Mutations in a nanobody designed against a winged helix DNA-binding protein

The target was a winged helix DNA-binding protein, or possibly one domain of it, and the binder was a 123-residue nanobody. All structures and binding outcomes here were computed rather than measured.

Target sequence: MTLNWGLVGYVKRSKNRQQVLRILSIPLSPSDIAKKLKISLTHASKIIRELNAKGLVKCLNEELKVGRIYQKNKVADEILDYLSKTDK

Starting nanobody: QVQLVETGGGLVQAGGSLRLSCVASGGTLSTFTVGWFRQAPGKERDFVAGIGAGGGGTYYQDSVKGRFTISRDNAKNTVYLQMNSLKPEDTAVYYCKAIDYDRSRGYITADVWGRGTLVTVSS

Structure prediction before any mutation:
């Protein structure tokens, strides 16, 4: 599978995007992400919305208004793996 | 380093119950996010249920919601998956996964899978 270099750059340019994607190894809500990263819920929600718009995460329970959880996809995994190998 | 061992799998008739345990050694799970995943033959490993670190919420795949309950006992360094009203489609190898993230270091400090435990639900 060929990496999308635009997405690689998008993720590489932001430490917050990388951190959120790393902790989504298990699906989590924006509230749990905010607690774990010690950032505001508003900030965590914004990052998740942006990642979702880029197709790097998806909501597992969109019908809920509260308690939505998000899962990163395989593309995000490949990007993180690439970044870990090229960042000596 | 943290190691995880799943126990409690086995053969059970449809409608029955099982309780899986994910026991950690070499470290504590209290700060970890823990999830249960399952893999049926020929399928990808799918999320089942998750529990956040300290005071964090519980989360469930829609197909198990209302039937499965994830819980944590920090004193026993164990995360449980109570599985009720089991169906043949719940047959799979169940894996627990635990992660810990250190914000001061900016990366995952632990990301571990257990070896899995087989659950077979007969009709």
């Amino acid at each position: 599978m060929t990496l999308n270099w635009g997405l690689v750059g998008y993720v590489k340019r932001s430490k917050n995007r990388q951190q959120v994607l790393r902790i989504l190894s298990i699906p989590l809500s924006p509230s749990d992400i905010a607690k774990k990263l010690k950032i505001s819920l508003t900030h965590a929600s914004k990052i998740i919305r942006e990642l979702n718009a880029k197709g790097l995460v998806k909501c597992l329970n969109e019908e809920l208004k509260v308690g939505r959880i998000y899962q990163k996809n395989k593309v995000a995994d490949e990007i993180l793996d690439y970044l870990s190998k090229t960042d000596k | 380093q943290v190691q995880l061992v799943e126990t409690g799998g086995g053969l059970v008739q449809a409608g029955g119950s099982l309780r899986l345990s994910c026991v950690a050694s070499g470290g504590t799970l209290s700060t970890f996010t823990v999830g249960w995943f399952r893999q049926a033959p020929g399928k990808e490993r799918d999320f089942v249920a998750g529990i956040g670190a300290g005071g964090g919420g519980t989360y469930y795949q829609d197909s198990v919601k209302g039937r499965f309950t994830i819980s944590r006992d920090n004193a026993k360094n164990t995360v449980y998956l109570q599985m009720n009203s089991l169906k043949p489609e719940d047959t799979a190898v169940y894996y627990c996964k635990a992660i810990d993230y250190d914000r001061s270091r900016g990366y995952i400090t632990a990301d571990v899978w257990g070896r899995g435990t087989l659950v077979t639900v007969s009709s």

The site spanned helical target residues, including Q19, R22, I23, S25, D32, K36 and L37, and loop residues, including I26, P27, L28, S29 and K38. Numbering is sequential along each chain, not by an antibody scheme. Each variant was made from and compared with the current lead, initially the starting nanobody.

I108Y, in CDR3, was evaluated for binding, and the prediction was strongly unfavorable. Binder I108 had rested against target R22 and I23. The variant could not be placed reliably on the target, perhaps because the tyrosine ring was too bulky there.

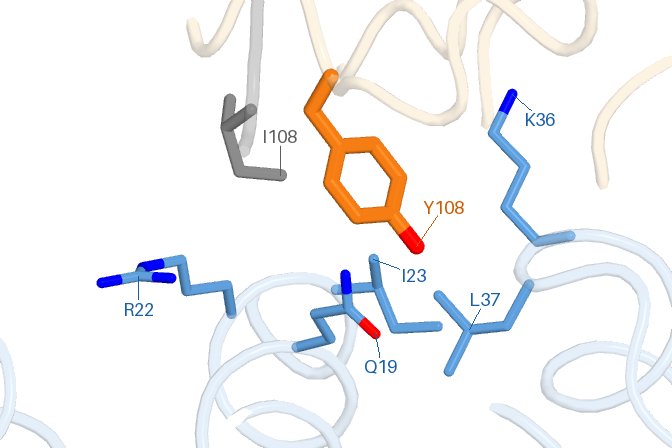
I108Y overlaid on the earlier pose near target R22 and I23, with the old side chain gray, the new one orange and target residues blue. These views use one predicted model apiece and draw its polar contacts as dashes; a bond that most other predictions lack is treated as absent in the text.

With K97L, in CDR3, the binder was predicted to hold the target far less firmly. The lysine had hydrogen-bonded to target S25 and lain against I26. No dependable binding mode emerged, plausibly because leucine cannot supply that bond.

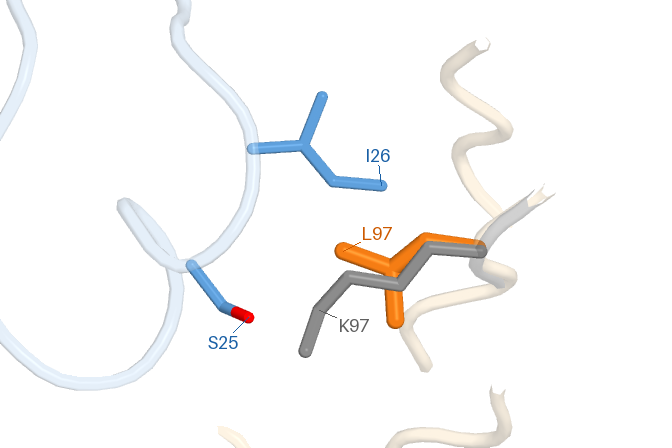
K97L overlaid on the earlier pose beside target S25 and I26.

For Y101F+R103Y+I108L, all in CDR3, the prediction was tighter binding, and this variant became the current lead. Binder F101 stayed against target Q19, I23 and L37, giving up the tyrosine's hydrogen bond to Q19 and its contact with K36. Y103 added target L37 to the existing K38 contact, while L108 only grazed R22, I23 and S25. Binder K97 gained a hydrogen bond to the target S25 backbone, and binder D111 also bonded to S25. Removing a positive charge beside target K38 may have helped, but no mutation was isolated.

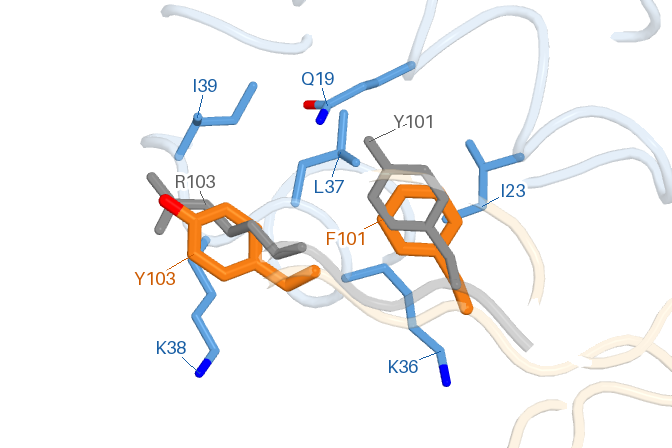
Y101F and R103Y with target Q19, I23, K36, L37 and K38.

The CDR3 variant A98V+I99G+F101V was expected to lose much of its affinity. Binder A98 had made no stable contact, but I99 had covered target I26, and F101 had covered Q19, I23 and L37. Shrinking both probably removed too much nonpolar surface, although no reliable complex was available to show this.

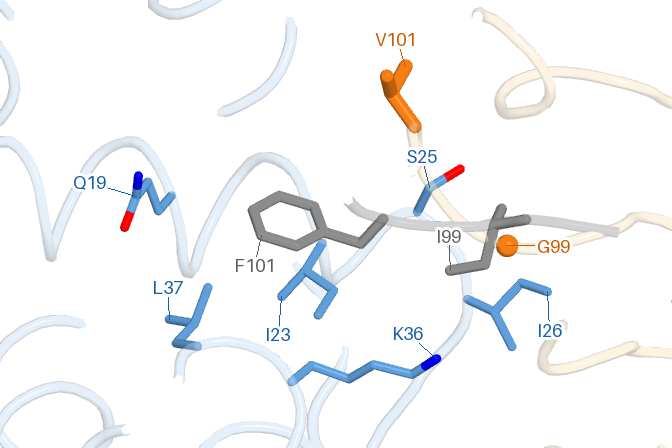
F101V and I99G overlaid on the earlier pose near target Q19, I23, I26 and L37.

The computed outcome of T28S+T33I+Y107Q was a more stable complex, and all three were carried forward. In CDR1, binder T33 had touched only target I26, whereas I33 also reached L28 and K36, consistent with a larger nonpolar side chain filling this patch. Binder position 28 remained out of contact, and Q107 in CDR3 newly brushed target R22. The binder's T31 backbone gained a hydrogen bond to target K36, D100 formed a salt bridge with the same lysine, and I99 met target I23. The individual contributions were not separated.

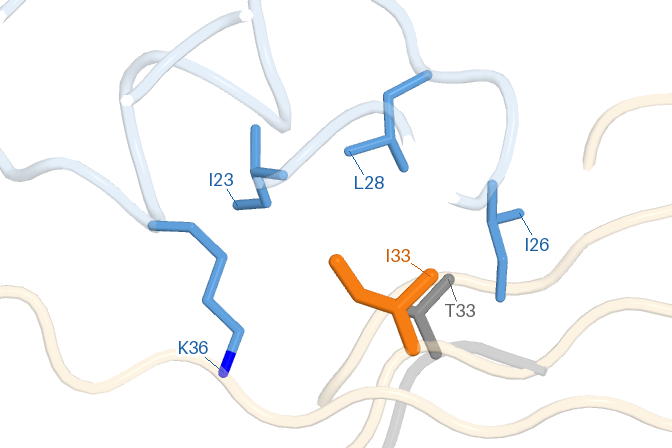
T33I with target I23, I26, L28 and K36.

When G56V+Y59R+K97H was evaluated, the computed call was unfavorable. In CDR2, binder V56 lost the glycine's faint contact with target D32. R59 formed a salt bridge with D32 and still touched I69, but lacked the tyrosine's hydrogen bond to S29 and its packing on S29 and D32. Binder H97 bonded to target S25 but lost the backbone bond and the I26 contact. In the framework, F47 shifted from target L60 and I69 to I26, which F37 left. The new salt bridge apparently did not offset these losses.

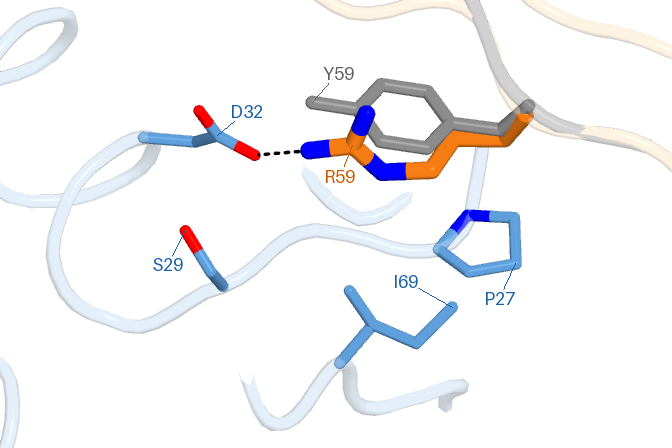
Y59R near target S29, D32 and I69, with the old binder overlaid on the new pose.

With A53S, in CDR2, the modelled binder held the target about as firmly, and the current lead was kept. The alanine had only skimmed target K36, and the serine hydrogen-bonded to it. That bond may have added little because binder T31 and D100 already engaged this lysine.

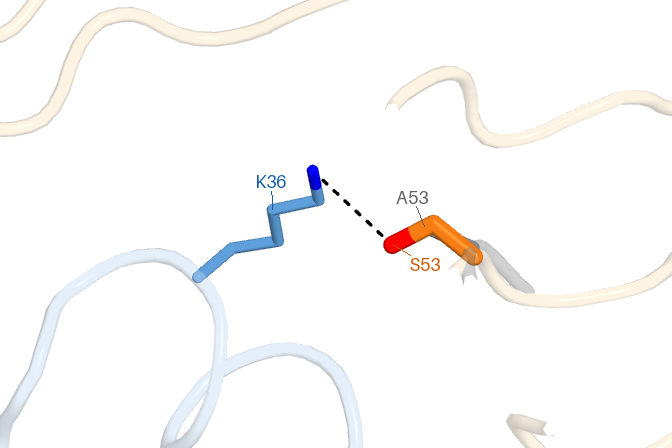
A53S beside target K36.

I33W was predicted to bind far more loosely than the current lead. Binder I33 had fitted against target I26, L28 and K36, and the variant had no convincing placement. The patch that accepted isoleucine probably lacked room for tryptophan.

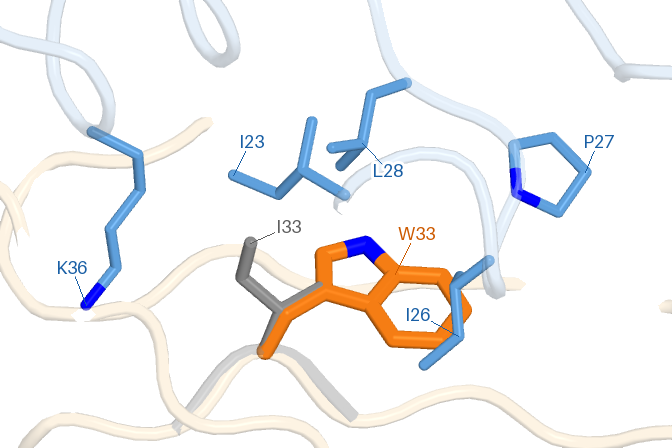
I33W overlaid on the earlier pose among target I26, L28 and K36.

The S104R variant was expected to gain affinity and became the current lead. Neither side chain at this CDR3 position made a lasting target contact, although binder Q107 now settled against target R22. An indirect effect on the loop was possible, but the contacts did not clearly explain the gain.

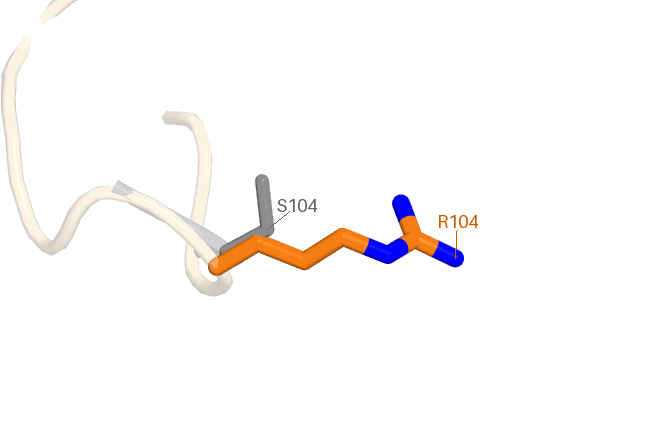
S104R, with no target residue close enough to be drawn.

The predicted outcome of G52S+Y59F+Y103Q was a greatly destabilized complex. Binder S52, in CDR2, turned a marginal contact with target D32 into a hydrogen bond. F59 still lay against target S29, D32 and I69 but, lacking a hydroxyl, no longer bonded to S29 or D32. Q103 kept the contacts with target L37 and K38, while binder Q107 left R22. The missing hydroxyl was a plausible cause, though it was not tested alone.

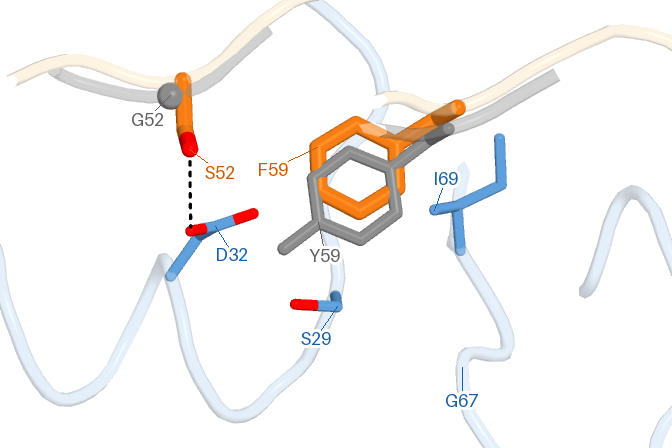
Y59F and G52S with target S29, D32 and I69.

L108E was evaluated next, and the modelled call was strongly unfavorable. The leucine had leaned on target R22. Glutamate might have paired with that arginine, but no credible complex resulted, suggesting that this spot beside target I23 suited an aliphatic side chain better than a charge.

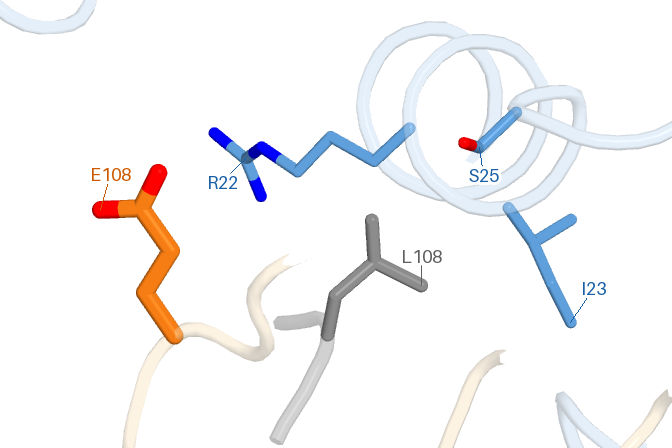
L108E overlaid on the earlier pose near target R22, I23 and S25.

With I33Y+F101Q+Y103H, the binder's predicted hold was far weaker. The original side chains had together covered target Q19, I23, I26, L28 and K36 through K38, and the variant's position was too uncertain to assign contacts. Crowding at binder position 33, as inferred for tryptophan, or added polarity at 101 and 103 could have been responsible.

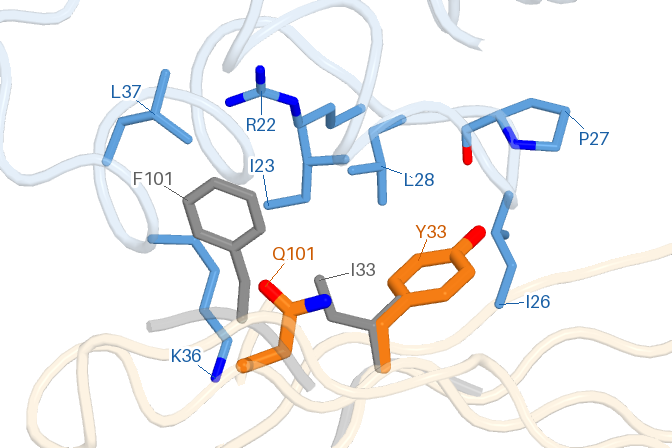
F101Q and I33Y overlaid on the earlier pose near target I23, I26, L28, K36 and L37.

For D100W+F101V+D111T, all in CDR3, much looser binding was predicted. Binder W100 lost the salt bridge to target K36 and found no stable replacement. V101 touched K36 instead of Q19, I23 and L37, and T111 merely grazed target S25, where aspartate had hydrogen-bonded. Binder T109 gained contact with target R22, but the G106 backbone lost its bond to R22, Y103 left target L37 and F37 left target P27. Polar and nonpolar losses probably both contributed.

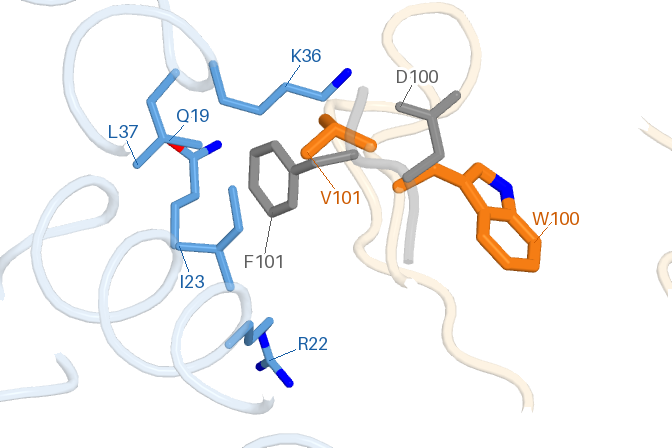
F101V and D100W with target Q19, I23, K36 and L37.

K97L, now made in the current lead, was expected to lose affinity sharply. Leucine lay against target S25 and I26, but the lysine's hydrogen bonds to S25 disappeared, as did the bond from binder D111. Binder F37 and Q107 lost their contacts with target P27 and R22, respectively, and binder D62 approached the like-charged target E63. The lysine therefore appeared to organize a polar network that packing could not replace.

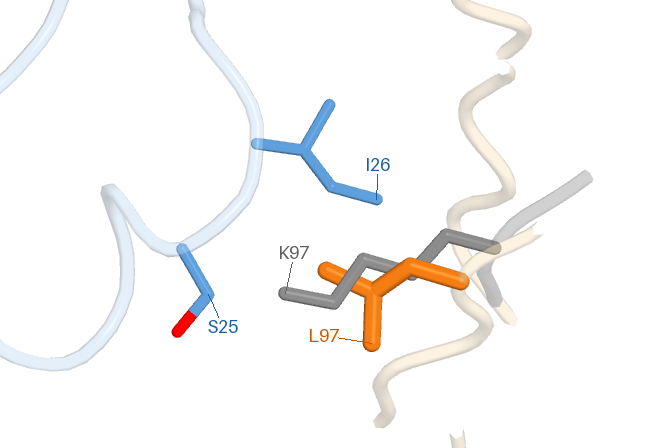
K97L with target S25 and I26.

The computed outcome of G55Y, in CDR2, was an about equally stable complex, and the mutation was not retained. The glycine backbone had hydrogen-bonded to target K35, whereas the tyrosine made no persistent contact. Binder I33 also left target I26, and L108 left R22. The contacts did not explain why these losses were tolerated.

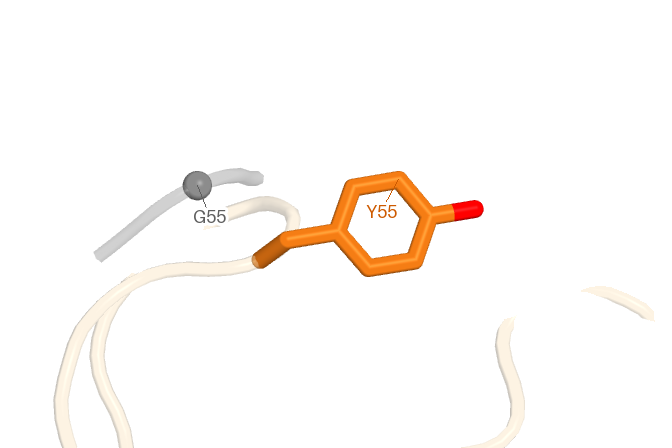
G55Y, with no target residue near enough to be shown.

On evaluation of I99R+F101I+Y103S, the prediction was strongly unfavorable. The original binder residues had covered target Q19, I23, I26, L37 and K38, and the variant yielded no trustworthy complex. Placing a charge against target I23 and I26 while removing both aromatic rings probably disrupted the nonpolar core.

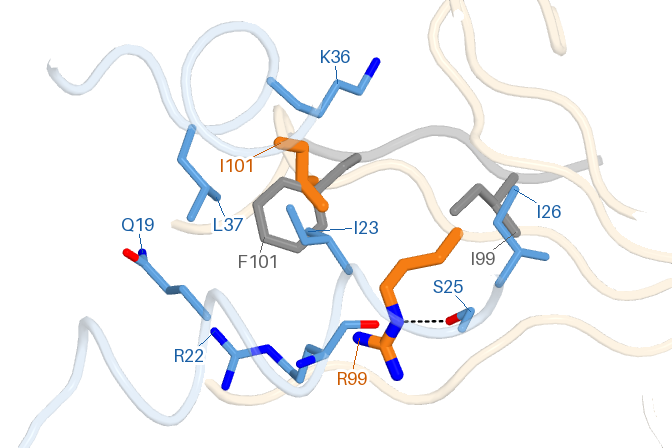
F101I and I99R overlaid on the earlier pose near target Q19, I23, I26 and L37.

With V34T+F101Y+L108M, the binder was predicted to hold the target less firmly. Binder position 34, in CDR1, still only brushed target I26. Y101 regained the hydrogen bond to target Q19 and the contact with K36, and M108 reached I23 as well as R22. However, binder K97 now touched target S25 without hydrogen-bonding, the G106 backbone lost its bond to R22, and binder D62 neared target E63. These indirect changes may have outweighed the local gains.

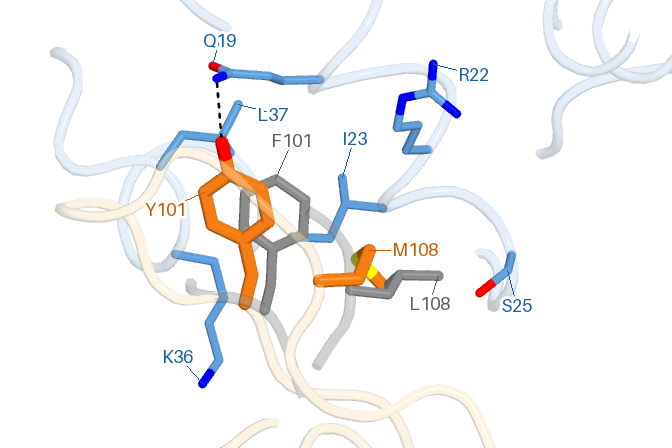
F101Y and L108M with target Q19, R22, I23, K36 and L37.

The best design overall carried T28S+T33I+Y101F+R103Y+S104R+Y107Q+I108L. It was predicted to bind far better than the starting nanobody, with a confidently modelled interface.

Final nanobody: QVQLVETGGGLVQAGGSLRLSCVASGGSLSTFIVGWFRQAPGKERDFVAGIGAGGGGTYYQDSVKGRFTISRDNAKNTVYLQMNSLKPEDTAVYYCKAIDFDYRRGQLTADVWGRGTLVTVSS

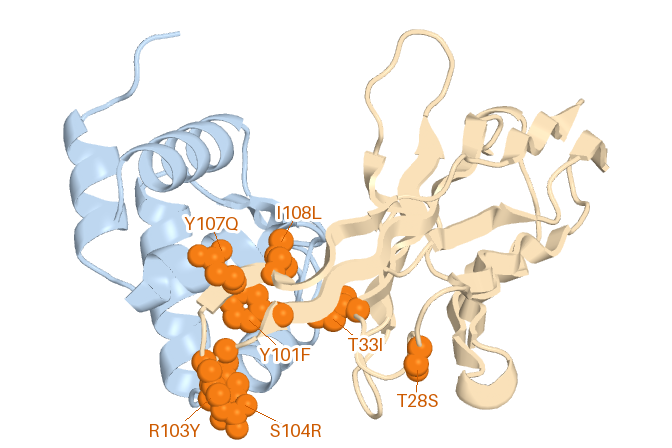
The whole final complex, with the target pale blue, the binder pale orange and side chains differing from the start as orange spheres.

The predictions favored nonpolar coverage of target I23, I26, L28 and L37, using isoleucine at binder positions 33 and 99, phenylalanine at 101 and tyrosine at 103, with leucine at 108 beside target R22. Binder F37 and F47 extended this coverage over target P27. Around that core they favored binder K97 and D111 bonding to target S25, Y59 bonding to S29 and D32, and D100 pairing with K36, while binder E44 kept its salt bridge to target K74. Arginine at binder position 104 was favored without a clear structural reason. Support was firmest at binder positions 33, 97, 104 and 108, which were mutated singly. The predictions argued against large aromatics at 33, tyrosine or glutamate at 108 and loss of lysine at 97. Less directly, they disfavored shrinking or charging the CDR3 core and removing the Y59 hydroxyl.